Engineer: The site to cover on this tautomerase-family protein from Streptomyces mixes two kinds of chemistry. An exposed strand edge offers free backbone, valines and a pair of tryptophans, with an acid among them. Beside it runs a helix with greasy residues between charged ones. A binder has to bury the greasy parts without stranding the charges. Here are the sequences.

Target, 4-oxalocrotonate tautomerase family protein: MPVVTVDWWKGNDRQKRADLVGELTTTVARIAGCPREAVTVLVRDVEQDHWGRGGVLADTPAAEPAAPVPVPEDAEPVLARRP
Starting design, a 94-residue minibinder: GEVSAVVNGGAAYAILRVHFDPDDPLSPERKREVLVAALAIFASMGAERLTDPEQRRRMEEAVDELQAILLRHPPDRDTVEIELDANGNITIRA

The two are predicted to dock like this:
């Protein structure tokens, strides 16, 4: 049966979590053709000092606010933000 | 196929993963439909945190582009990851 996991920074209230869980459950059950009870959604609150990317914790203050890019070799999102 | 894009410059604030059941296989088209719908839900959640209309528009454009990529590169993994960062940038690893 499908399992959906969500890890997010702590700070979202119970209602936002319930809305997310409900929407994901309904949508996944409909598309997969299974009863809602067959869909599991796990939501985990993660403290920012438990969230690391590129060797840096999410609660690390920026040493310099992003000046708008000097134009490095496409440090902008690699994902195509345009259709 | 794998759809991958990484936003450099923002910390991730949410990651959604879909784990398909290998013992109850969905067709690649059904998996794609799940991911397209999950992406829309996840992006709507992230858009609520954006107050800048330009960032909101960029997120909507990114969602449209990612959905188009998924149509051309259907997932063939049992686990797919969608990441949303604090700037509204989205990454999919399928």
């Amino acid at each position: 049966m499908p399992v959906v996991t969500v890890d997010w920074w702590k700070g979202n209230d119970r209602q936002k979590r319930a809305d997310l869980v409900g929407e994901l459950t309904t949508t996944v059950a409909r598309i997969a053709g299974c009863p809602r009870e067959a869909v599991t959604v796990l939501v985990r609150d993660v403290e920012q000092d438990h969230w690391g990317r590129g060797g840096v914790l999410a609660d690390t203050p920026a040493a310099e606010p992003a000046a708008p890019v000097p134009v490095p070799e496409d440090a902008e999102p690699v994902l195509a933000r345009r259709p | 196929g794998e759809v991958s894009a990484v936003v450099n410059g923002g910390a991730a604030y949410a990651i959604l993963r879909v784990h398909f059941d290998p013992d109850d296989p969905l067709s690649p088209e059904r998996k794609r439909e799940v991911l397209v719908a999950a992406l829309a839900i996840f992006a709507s959640m992230g858009a609520e945190r954006l107050t800048d209309p330009e960032q909101r528009r960029r997120m909507e454009e990114a969602v449209d582009e990612l959905q188009a990529i998924l149509l051309r590169h259907p997932p063939d993994r049992d686990t797919v990851e969608i990441e949303l960062d604090a700037n509204g940038n989205i990454t999919i690893r399928a």

Analyst: Everything we discuss, structures and binding effects alike, comes from a model's calculations, not from measurement. In the starting model, the binder's first strand, Tyr13 to His19, pairs with the target strand from Val3 to Trp9. The binder's second helix covers the target's helical side, around Leu20, Leu24 and Ile31.

Engineer: Start with Ala11→Ile, in the loop before strand 1. Ala11 has no lasting contact with the target. Weaker or stronger, the binder with this mutation?

Analyst: Neither, by prediction; it ranks about level, and the starting design remains the running best. The pose moves a little, but Ile11 finds no lasting target contact either. Added greasy bulk probably gains little when it has nothing to cover.

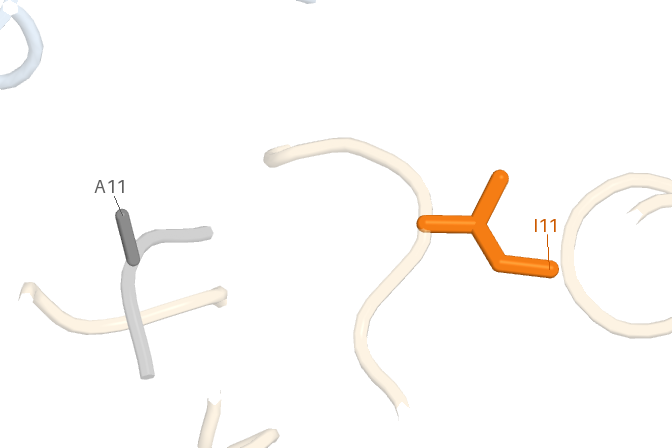
Close-up of Ala11→Ile, with the old side chain gray, the new one orange and the old binder laid onto the new pose; no target residue is close enough to be drawn. Here and below, any dashes link polar atoms that lie close in one sampled model; some don't hold up in repeat predictions, and the text doesn't count them.

Engineer: Next, Leu16→Thr + Ala38→Gly. Leu16, on strand 1, sits against the target's Val4, Val6 and Leu24. Ala38, on helix 2, only grazes Leu24. Report the expected binding outcome relative to the running best.

Analyst: Likely impaired, and by a wide margin, so the variant is dropped. The model can't place it reliably, which leaves no new contacts to read. Thr is smaller and more polar than Leu, a plausible handicap in a greasy pocket, but the pair doesn't show how much each mutation contributes.

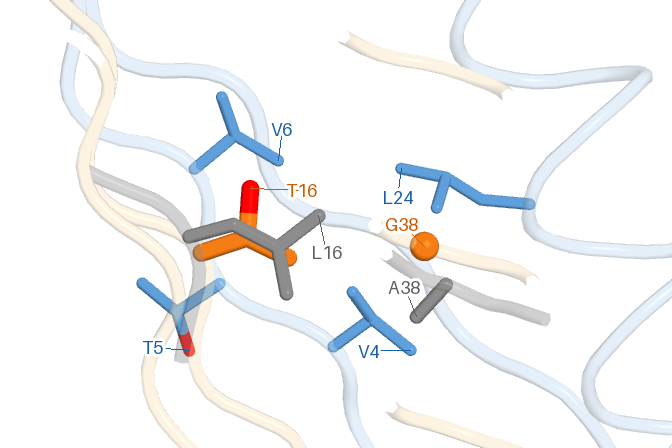
Close-up of Leu16→Thr and Ala38→Gly, with the target's Val4, Thr5, Val6 and Leu24.

Engineer: Now Ala12→Gln + Asp24→Glu, both in loops. Ala12 just brushes the target's Trp9, and Asp24 touches nothing on the target for long. How's binding affected?

Analyst: It isn't, really, according to the model, and the running best stays. Yet Gln12 lies against Trp9 and its side chain hydrogen-bonds to that residue's backbone, while the binder's Val18 settles on Val4. Glu24 still makes no lasting contact. The contacts don't explain why these gains bring no predicted benefit.

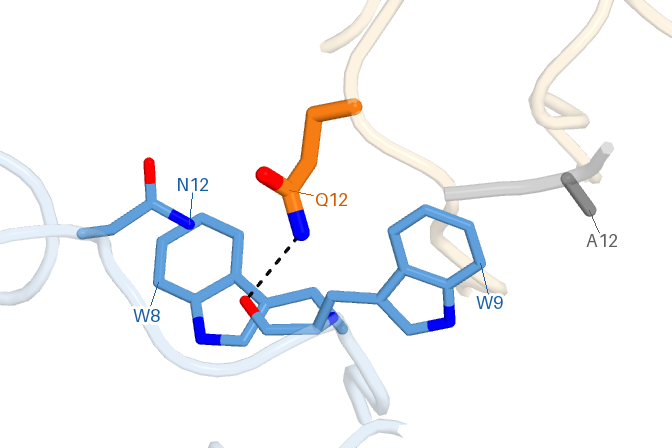
Close-up of Ala12→Gln, with the old binder laid onto the new pose and the target's Trp8, Trp9 and Asn12.

Engineer: Ala14→Glu, then. Ala14 is a small strand residue resting on the target's Trp8. Weaker or stronger?

Analyst: Weaker, the model predicts, and plainly so; Ala14 is kept. The pose is too uncertain to say what Glu14 touches. A likely reason is that a larger, charged side chain suits the face of a tryptophan less well than a small methyl group.

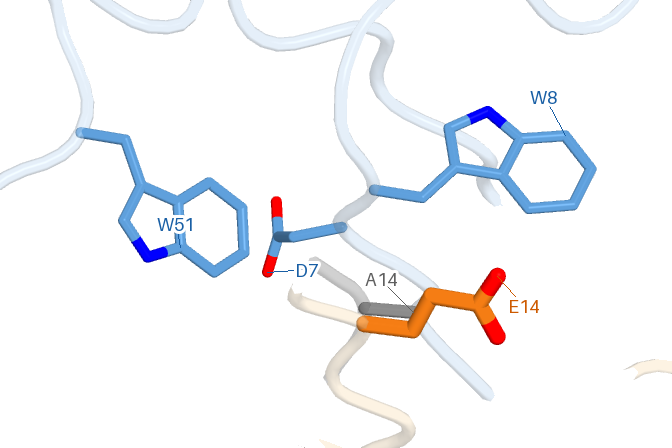
Close-up of Ala14→Glu, with the target's Asp7, Trp8 and Trp51.

Engineer: Glu65→Lys is on helix 3, where Glu65 has no lasting contact with the target. Report the expected outcome relative to the running best.

Analyst: Likely improved, and by a large step, so this variant becomes the running best. Lys65 makes no lasting target contact either. The pose shifts, His19 gains a hydrogen bond to the target's Thr5, and Arg30 comes to rest on Ile31. The mutation reverses a charge, but the contacts don't show how that would produce so large a gain.

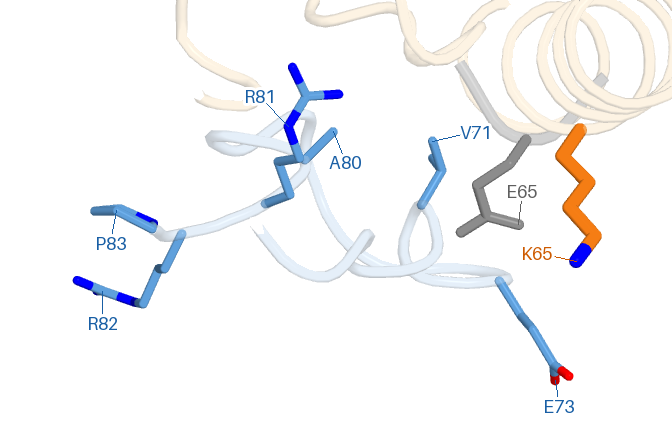
Close-up of Glu65→Lys, with the target's Val71, Glu73, Ala80, Arg81, Arg82 and Pro83.

Engineer: On that background, Ile15→Lys + Ile69→His. Ile15 pairs backbone to backbone with the target's Asp7 and covers Trp51. Ile69, on helix 3, has no lasting target contact. How's binding affected?

Analyst: Negatively, and strongly, in the prediction; the variant is set aside. Lys15 keeps both of the old contacts, and His69 makes none that last. Around them, though, Ala12 loses its backbone hydrogen bond to Trp51, Leu16 leaves Val6, and Arg17 loses its salt bridge with Asp7. A charge replacing greasy bulk at 15 may contribute, but Ile69→His could matter too.

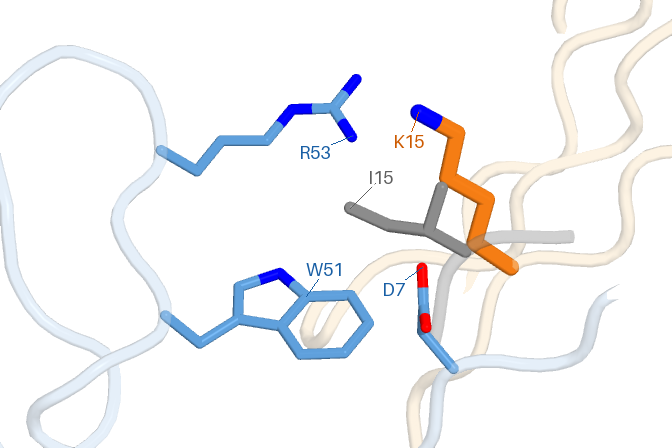
Close-up of Ile15→Lys, with the target's Asp7, Trp51 and Arg53.

Engineer: Val18→Ile + Glu33→Arg next. Val18, on strand 1, has only a marginal contact with the target's Val3. Glu33, on helix 2, lies against Ile31. Is the binder weaker or stronger with both?

Analyst: Stronger, by prediction, so both mutations are carried forward. Ile18 now covers Val4, and Arg33 still lies against Ile31. Arg30 trades its contact with Ile31 for a side-chain hydrogen bond to the backbone of Ala32, while His19 loses its bond to Thr5. Ile's extra bulk may help it reach Val4, but the two mutations' shares can't be separated.

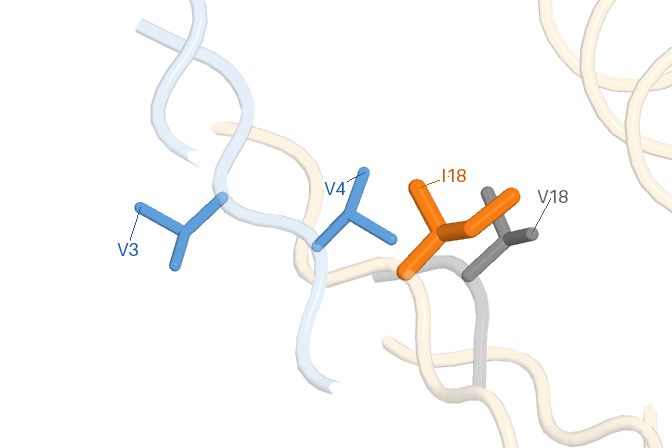
Close-up of Val18→Ile, with the target's Val3 and Val4.

Engineer: Arg17→Leu. Arg17 pairs with Thr5 through its backbone and forms a salt bridge with the target's Asp7. What is the expected outcome relative to the running best?

Analyst: Likely impaired, severely, so Arg17 stays. Leu17 keeps the backbone pairing, but the salt bridge is gone. A greasy side chain probably fits poorly beside a charged aspartate.

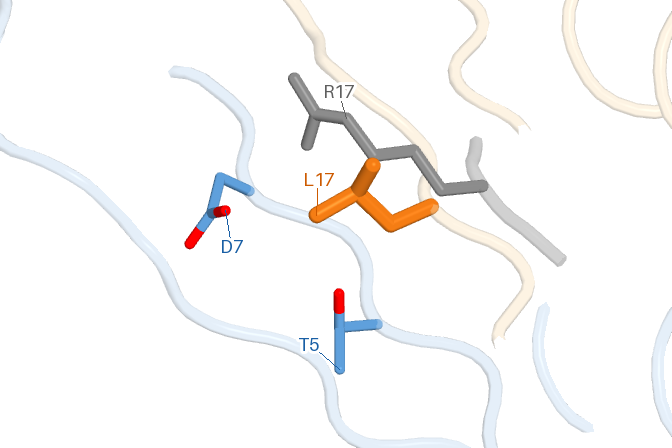
Close-up of Arg17→Leu, with the target's Thr5 and Asp7.

Engineer: And Arg17→Phe, which puts an aromatic ring in the same place, beside the same Asp7? How's binding affected?

Analyst: Negatively, and again the predicted loss is large; the running best is unchanged. Phe17 also keeps the backbone pairing with Thr5 and lacks the salt bridge. Arg49 gains a hydrogen bond to the target's Asn12, without rescuing the variant. The same mismatch between a greasy side chain and Asp7 would account for it.

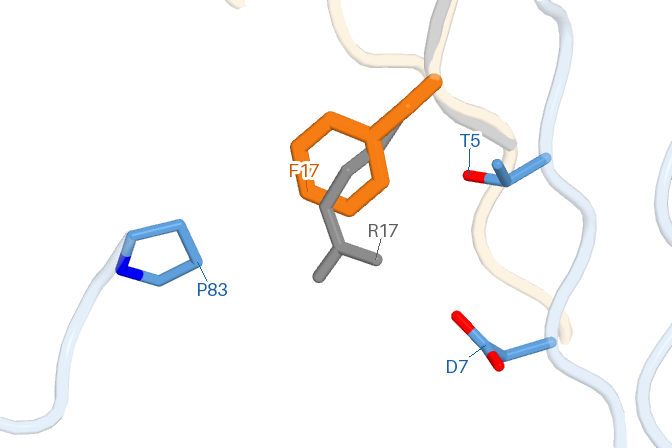
Close-up of Arg17→Phe, with the target's Thr5, Asp7 and Pro83.

Engineer: Back to the loop with Ala11→Gln. Ala11 still has no lasting target contact in the running best. Weaker or stronger?

Analyst: Stronger, the model expects, and Gln11 joins the running best. It now lies against the target's Trp9, in a slightly shifted pose. A longer, polar side chain that can reach the tryptophan is a reasonable explanation.

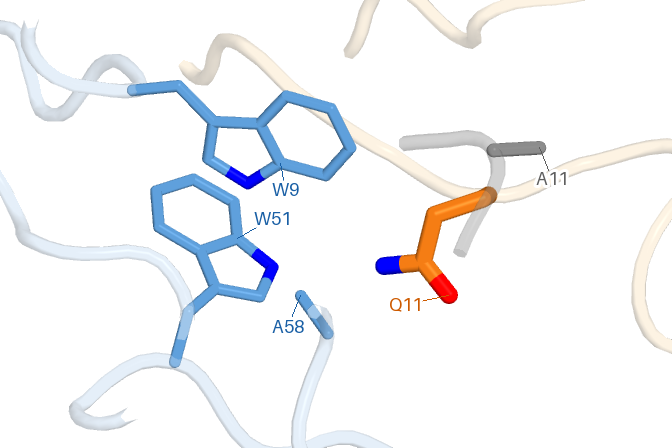
Close-up of Ala11→Gln, with the target's Trp9, Trp51 and Ala58.

Engineer: Arg49→His, on helix 2. Arg49 lies against Trp9, and its side chain hydrogen-bonds to the backbone of Trp9 and Lys10. Report the expected outcome.

Analyst: Likely comparable to the running best, which keeps Arg49. His49 loses the hydrogen bonds but still covers Trp9. Holding on to that aromatic contact may be enough to balance the loss.

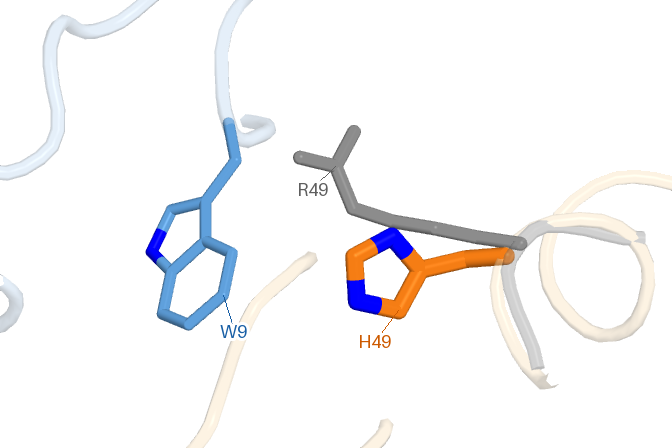
Close-up of Arg49→His, with the old binder laid onto the new pose and the target's Trp9.

Engineer: Glu48→Asp, one position earlier, where Glu48 forms a salt bridge with the target's Lys16. How's binding affected?

Analyst: It isn't, really, in the prediction, and Glu48 stays. Asp48 forms the same salt bridge. Both side chains carry a negative charge, which is probably what counts opposite a lysine.

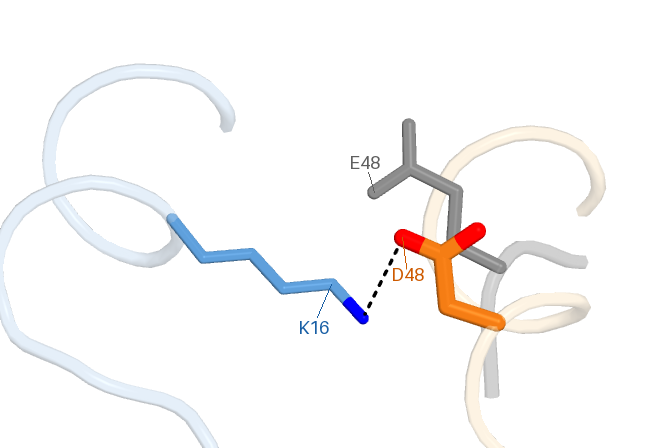
Close-up of Glu48→Asp, with the target's Lys16.

Engineer: Arg17→Glu returns to the position beside Asp7. In the running best, Arg17 has its backbone pairing with Thr5 and the salt bridge with Asp7, but also sits near the like-charged Arg44 of the target. Weaker or stronger with Glu?

Analyst: Neither, as far as the model can tell; Arg17 is retained. Glu17 keeps the backbone pairing and loses the salt bridge. So losing that bridge can't by itself explain the poor showing of Leu and Phe. A charged side chain seems tolerated here where greasy ones aren't, perhaps partly because Glu no longer crowds Arg44 with like charge.

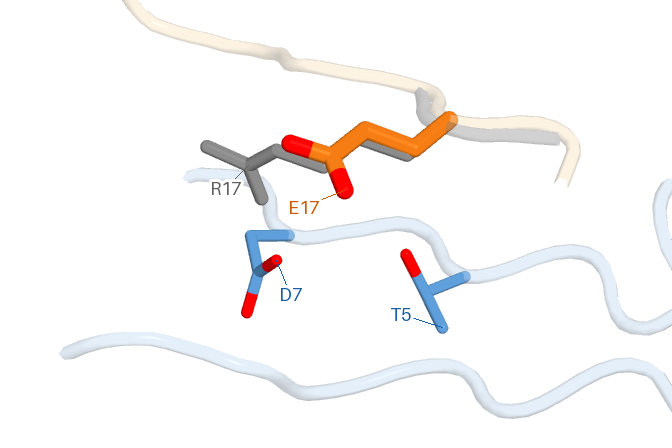
Close-up of Arg17→Glu, with the target's Thr5 and Asp7.

Engineer: Gly1→Arg + His19→Asp. Gly1 has no lasting target contact. His19 pairs with Val3 through its backbone and also rests on it. What's the expected outcome relative to the running best?

Analyst: Likely comparable, so neither mutation is adopted. Arg1 reaches the target's Pro83. Asp19 keeps the backbone pairing but no longer covers Val3, and Arg17 loses its salt bridge with Asp7. Gains and losses may cancel, though the pair can't show that.

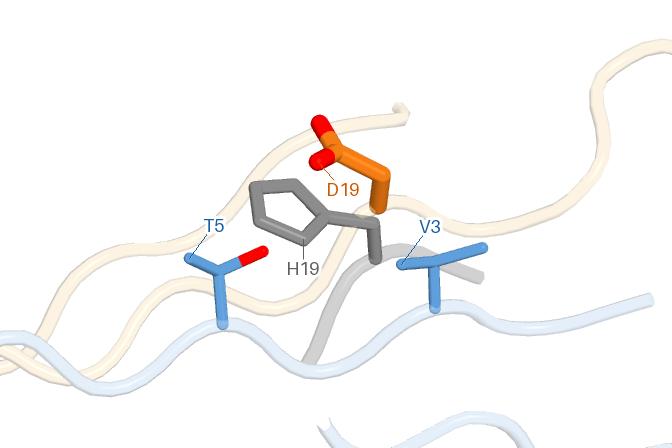
Close-up of His19→Asp, with the target's Val3 and Thr5.

Engineer: Tyr13→Val. Tyr13 pairs with Trp9 through its backbone and lays its side chain against the same residue. How's binding affected?

Analyst: Negatively, with a large predicted loss; Tyr13 remains. Val13 keeps both kinds of contact with Trp9, but helix 2 loses some of its own: Phe42 with Val6, Met45's backbone hydrogen bond to Lys16, and Arg49's bond to the backbone of Trp9. Val is smaller and not aromatic, so it probably covers the tryptophan less well.

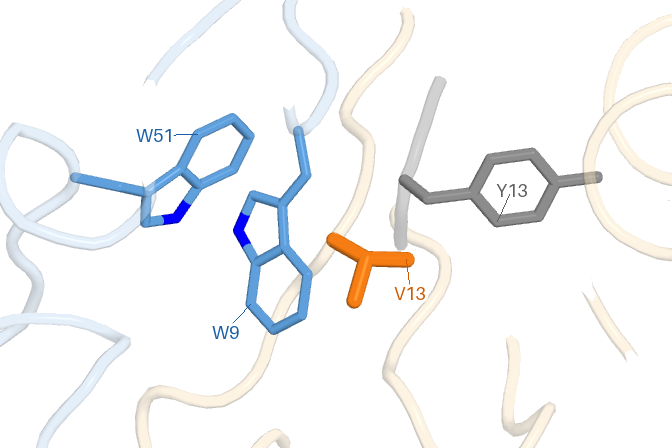
Close-up of Tyr13→Val, with the target's Trp9 and Trp51.

Engineer: Glu2→Ser, near the start of the chain, where Glu2 has no lasting target contact. Weaker or stronger?

Analyst: Neither, by prediction, and the running best stands. Ser2 makes no lasting contact either, so a flat result is unsurprising.

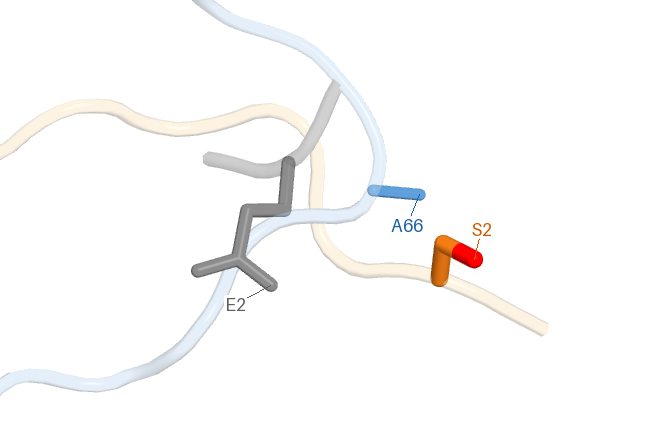
Close-up of Glu2→Ser, with the old binder laid onto the new pose and the target's Ala66.

Engineer: Ala12→Leu + Ile15→Glu. Ala12 has a backbone hydrogen bond to Trp51. Ile15 covers Trp51 and pairs with Asp7 through its backbone. Report the expected outcome.

Analyst: Likely impaired, by a wide margin, so the variant is rejected. Leu12 has no lasting target contact. Glu15 keeps the backbone pairing but brings its negative charge close to Asp7. Gln11 leaves Trp9, and Leu16 leaves Val6 and Leu24; new contacts from Phe20, Arg30 and Phe42 don't make up for it. Repulsion at 15 is a plausible factor, though Ala12→Leu may share the blame.

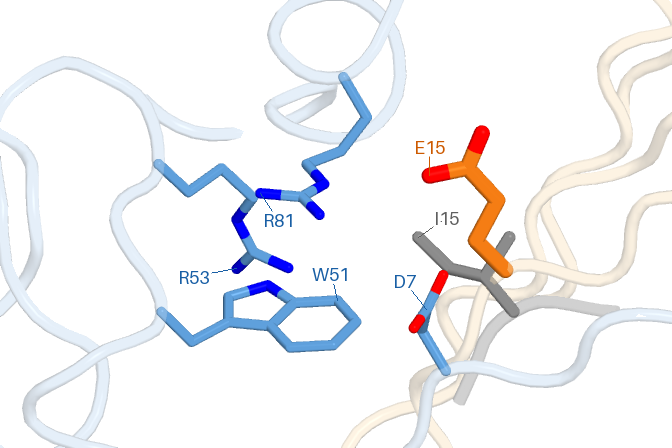
Close-up of Ile15→Glu, with the target's Asp7, Trp51, Arg53 and Arg81.

Engineer: Ala14→Glu + Leu16→Lys. Ala14 rests on Trp8, and Leu16 fills the space between Val4, Val6 and Leu24. How's binding affected?

Analyst: Negatively, and heavily, the model predicts; the running best holds. The variant has no pose reliable enough to read contacts from. Two charges replacing greasy side chains probably disfavor this surface. Ala14→Glu was already predicted to weaken binding alone, but Leu16→Lys has no test of its own.

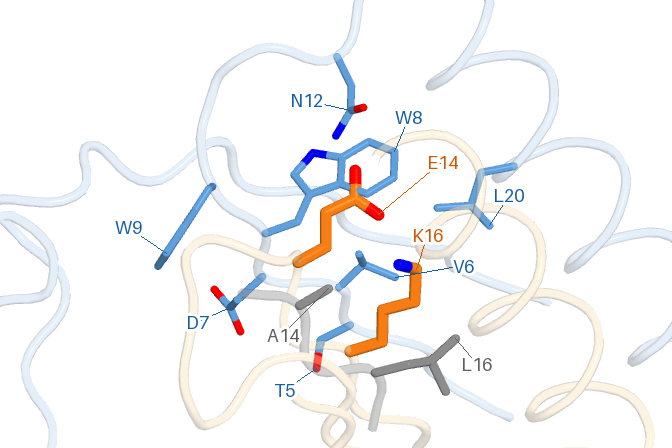
Close-up of Leu16→Lys and Ala14→Glu, with the variant laid onto the earlier design's pose and the target's Thr5, Val6, Asp7, Trp8, Trp9, Asn12 and Leu20.

Engineer: Which design stands at the end, then?

Analyst: The one carrying Ala11→Gln, Val18→Ile, Glu33→Arg and Glu65→Lys, predicted to bind far better than the start.

Final design: GEVSAVVNGGQAYAILRIHFDPDDPLSPERKRRVLVAALAIFASMGAERLTDPEQRRRMEEAVDKLQAILLRHPPDRDTVEIELDANGNITIRA

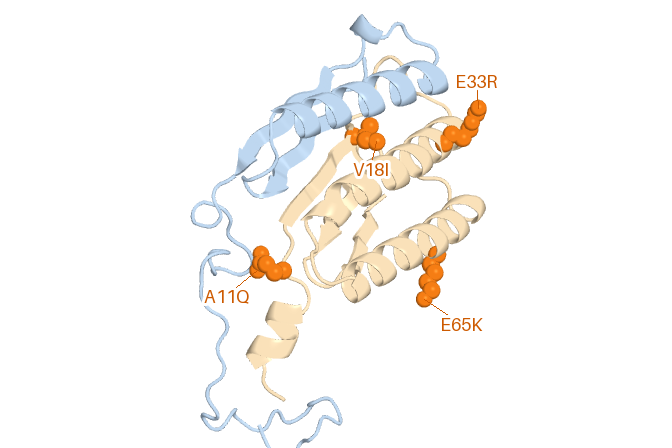
The whole final complex, with the target pale blue, the binder pale orange and the side chains that differ from the start as orange spheres.

Engineer: What does this target want from a binder?

Analyst: The predictions favor a strand that pairs with the target's edge from Val3 to Trp9, with side chains matched to each neighbor. Position 13 wants a large aromatic against Trp9, and 14 something small against Trp8. Greasy residues look best at 15, over Trp51, and at 16, among Val4, Val6 and Leu24, although every test at those two positions included a second mutation.

Position 17, beside Asp7 and Arg44, accepts Arg or Glu but not Leu or Phe. At 11, Gln reaches Trp9 where Ile found nothing to cover. On helix 2, an acid at 48 suits Lys16, and 49 tolerates either Arg or His against Trp9.

Ile18 and Arg33 are favored only as a pair. Lys65 is favored on its own, for reasons the contacts leave open. What to avoid is a charge at 14, probably also at 15 and 16, and a greasy side chain at 17. Keeping the backbone pairing isn't enough: several variants keep it and are still predicted to bind far worse.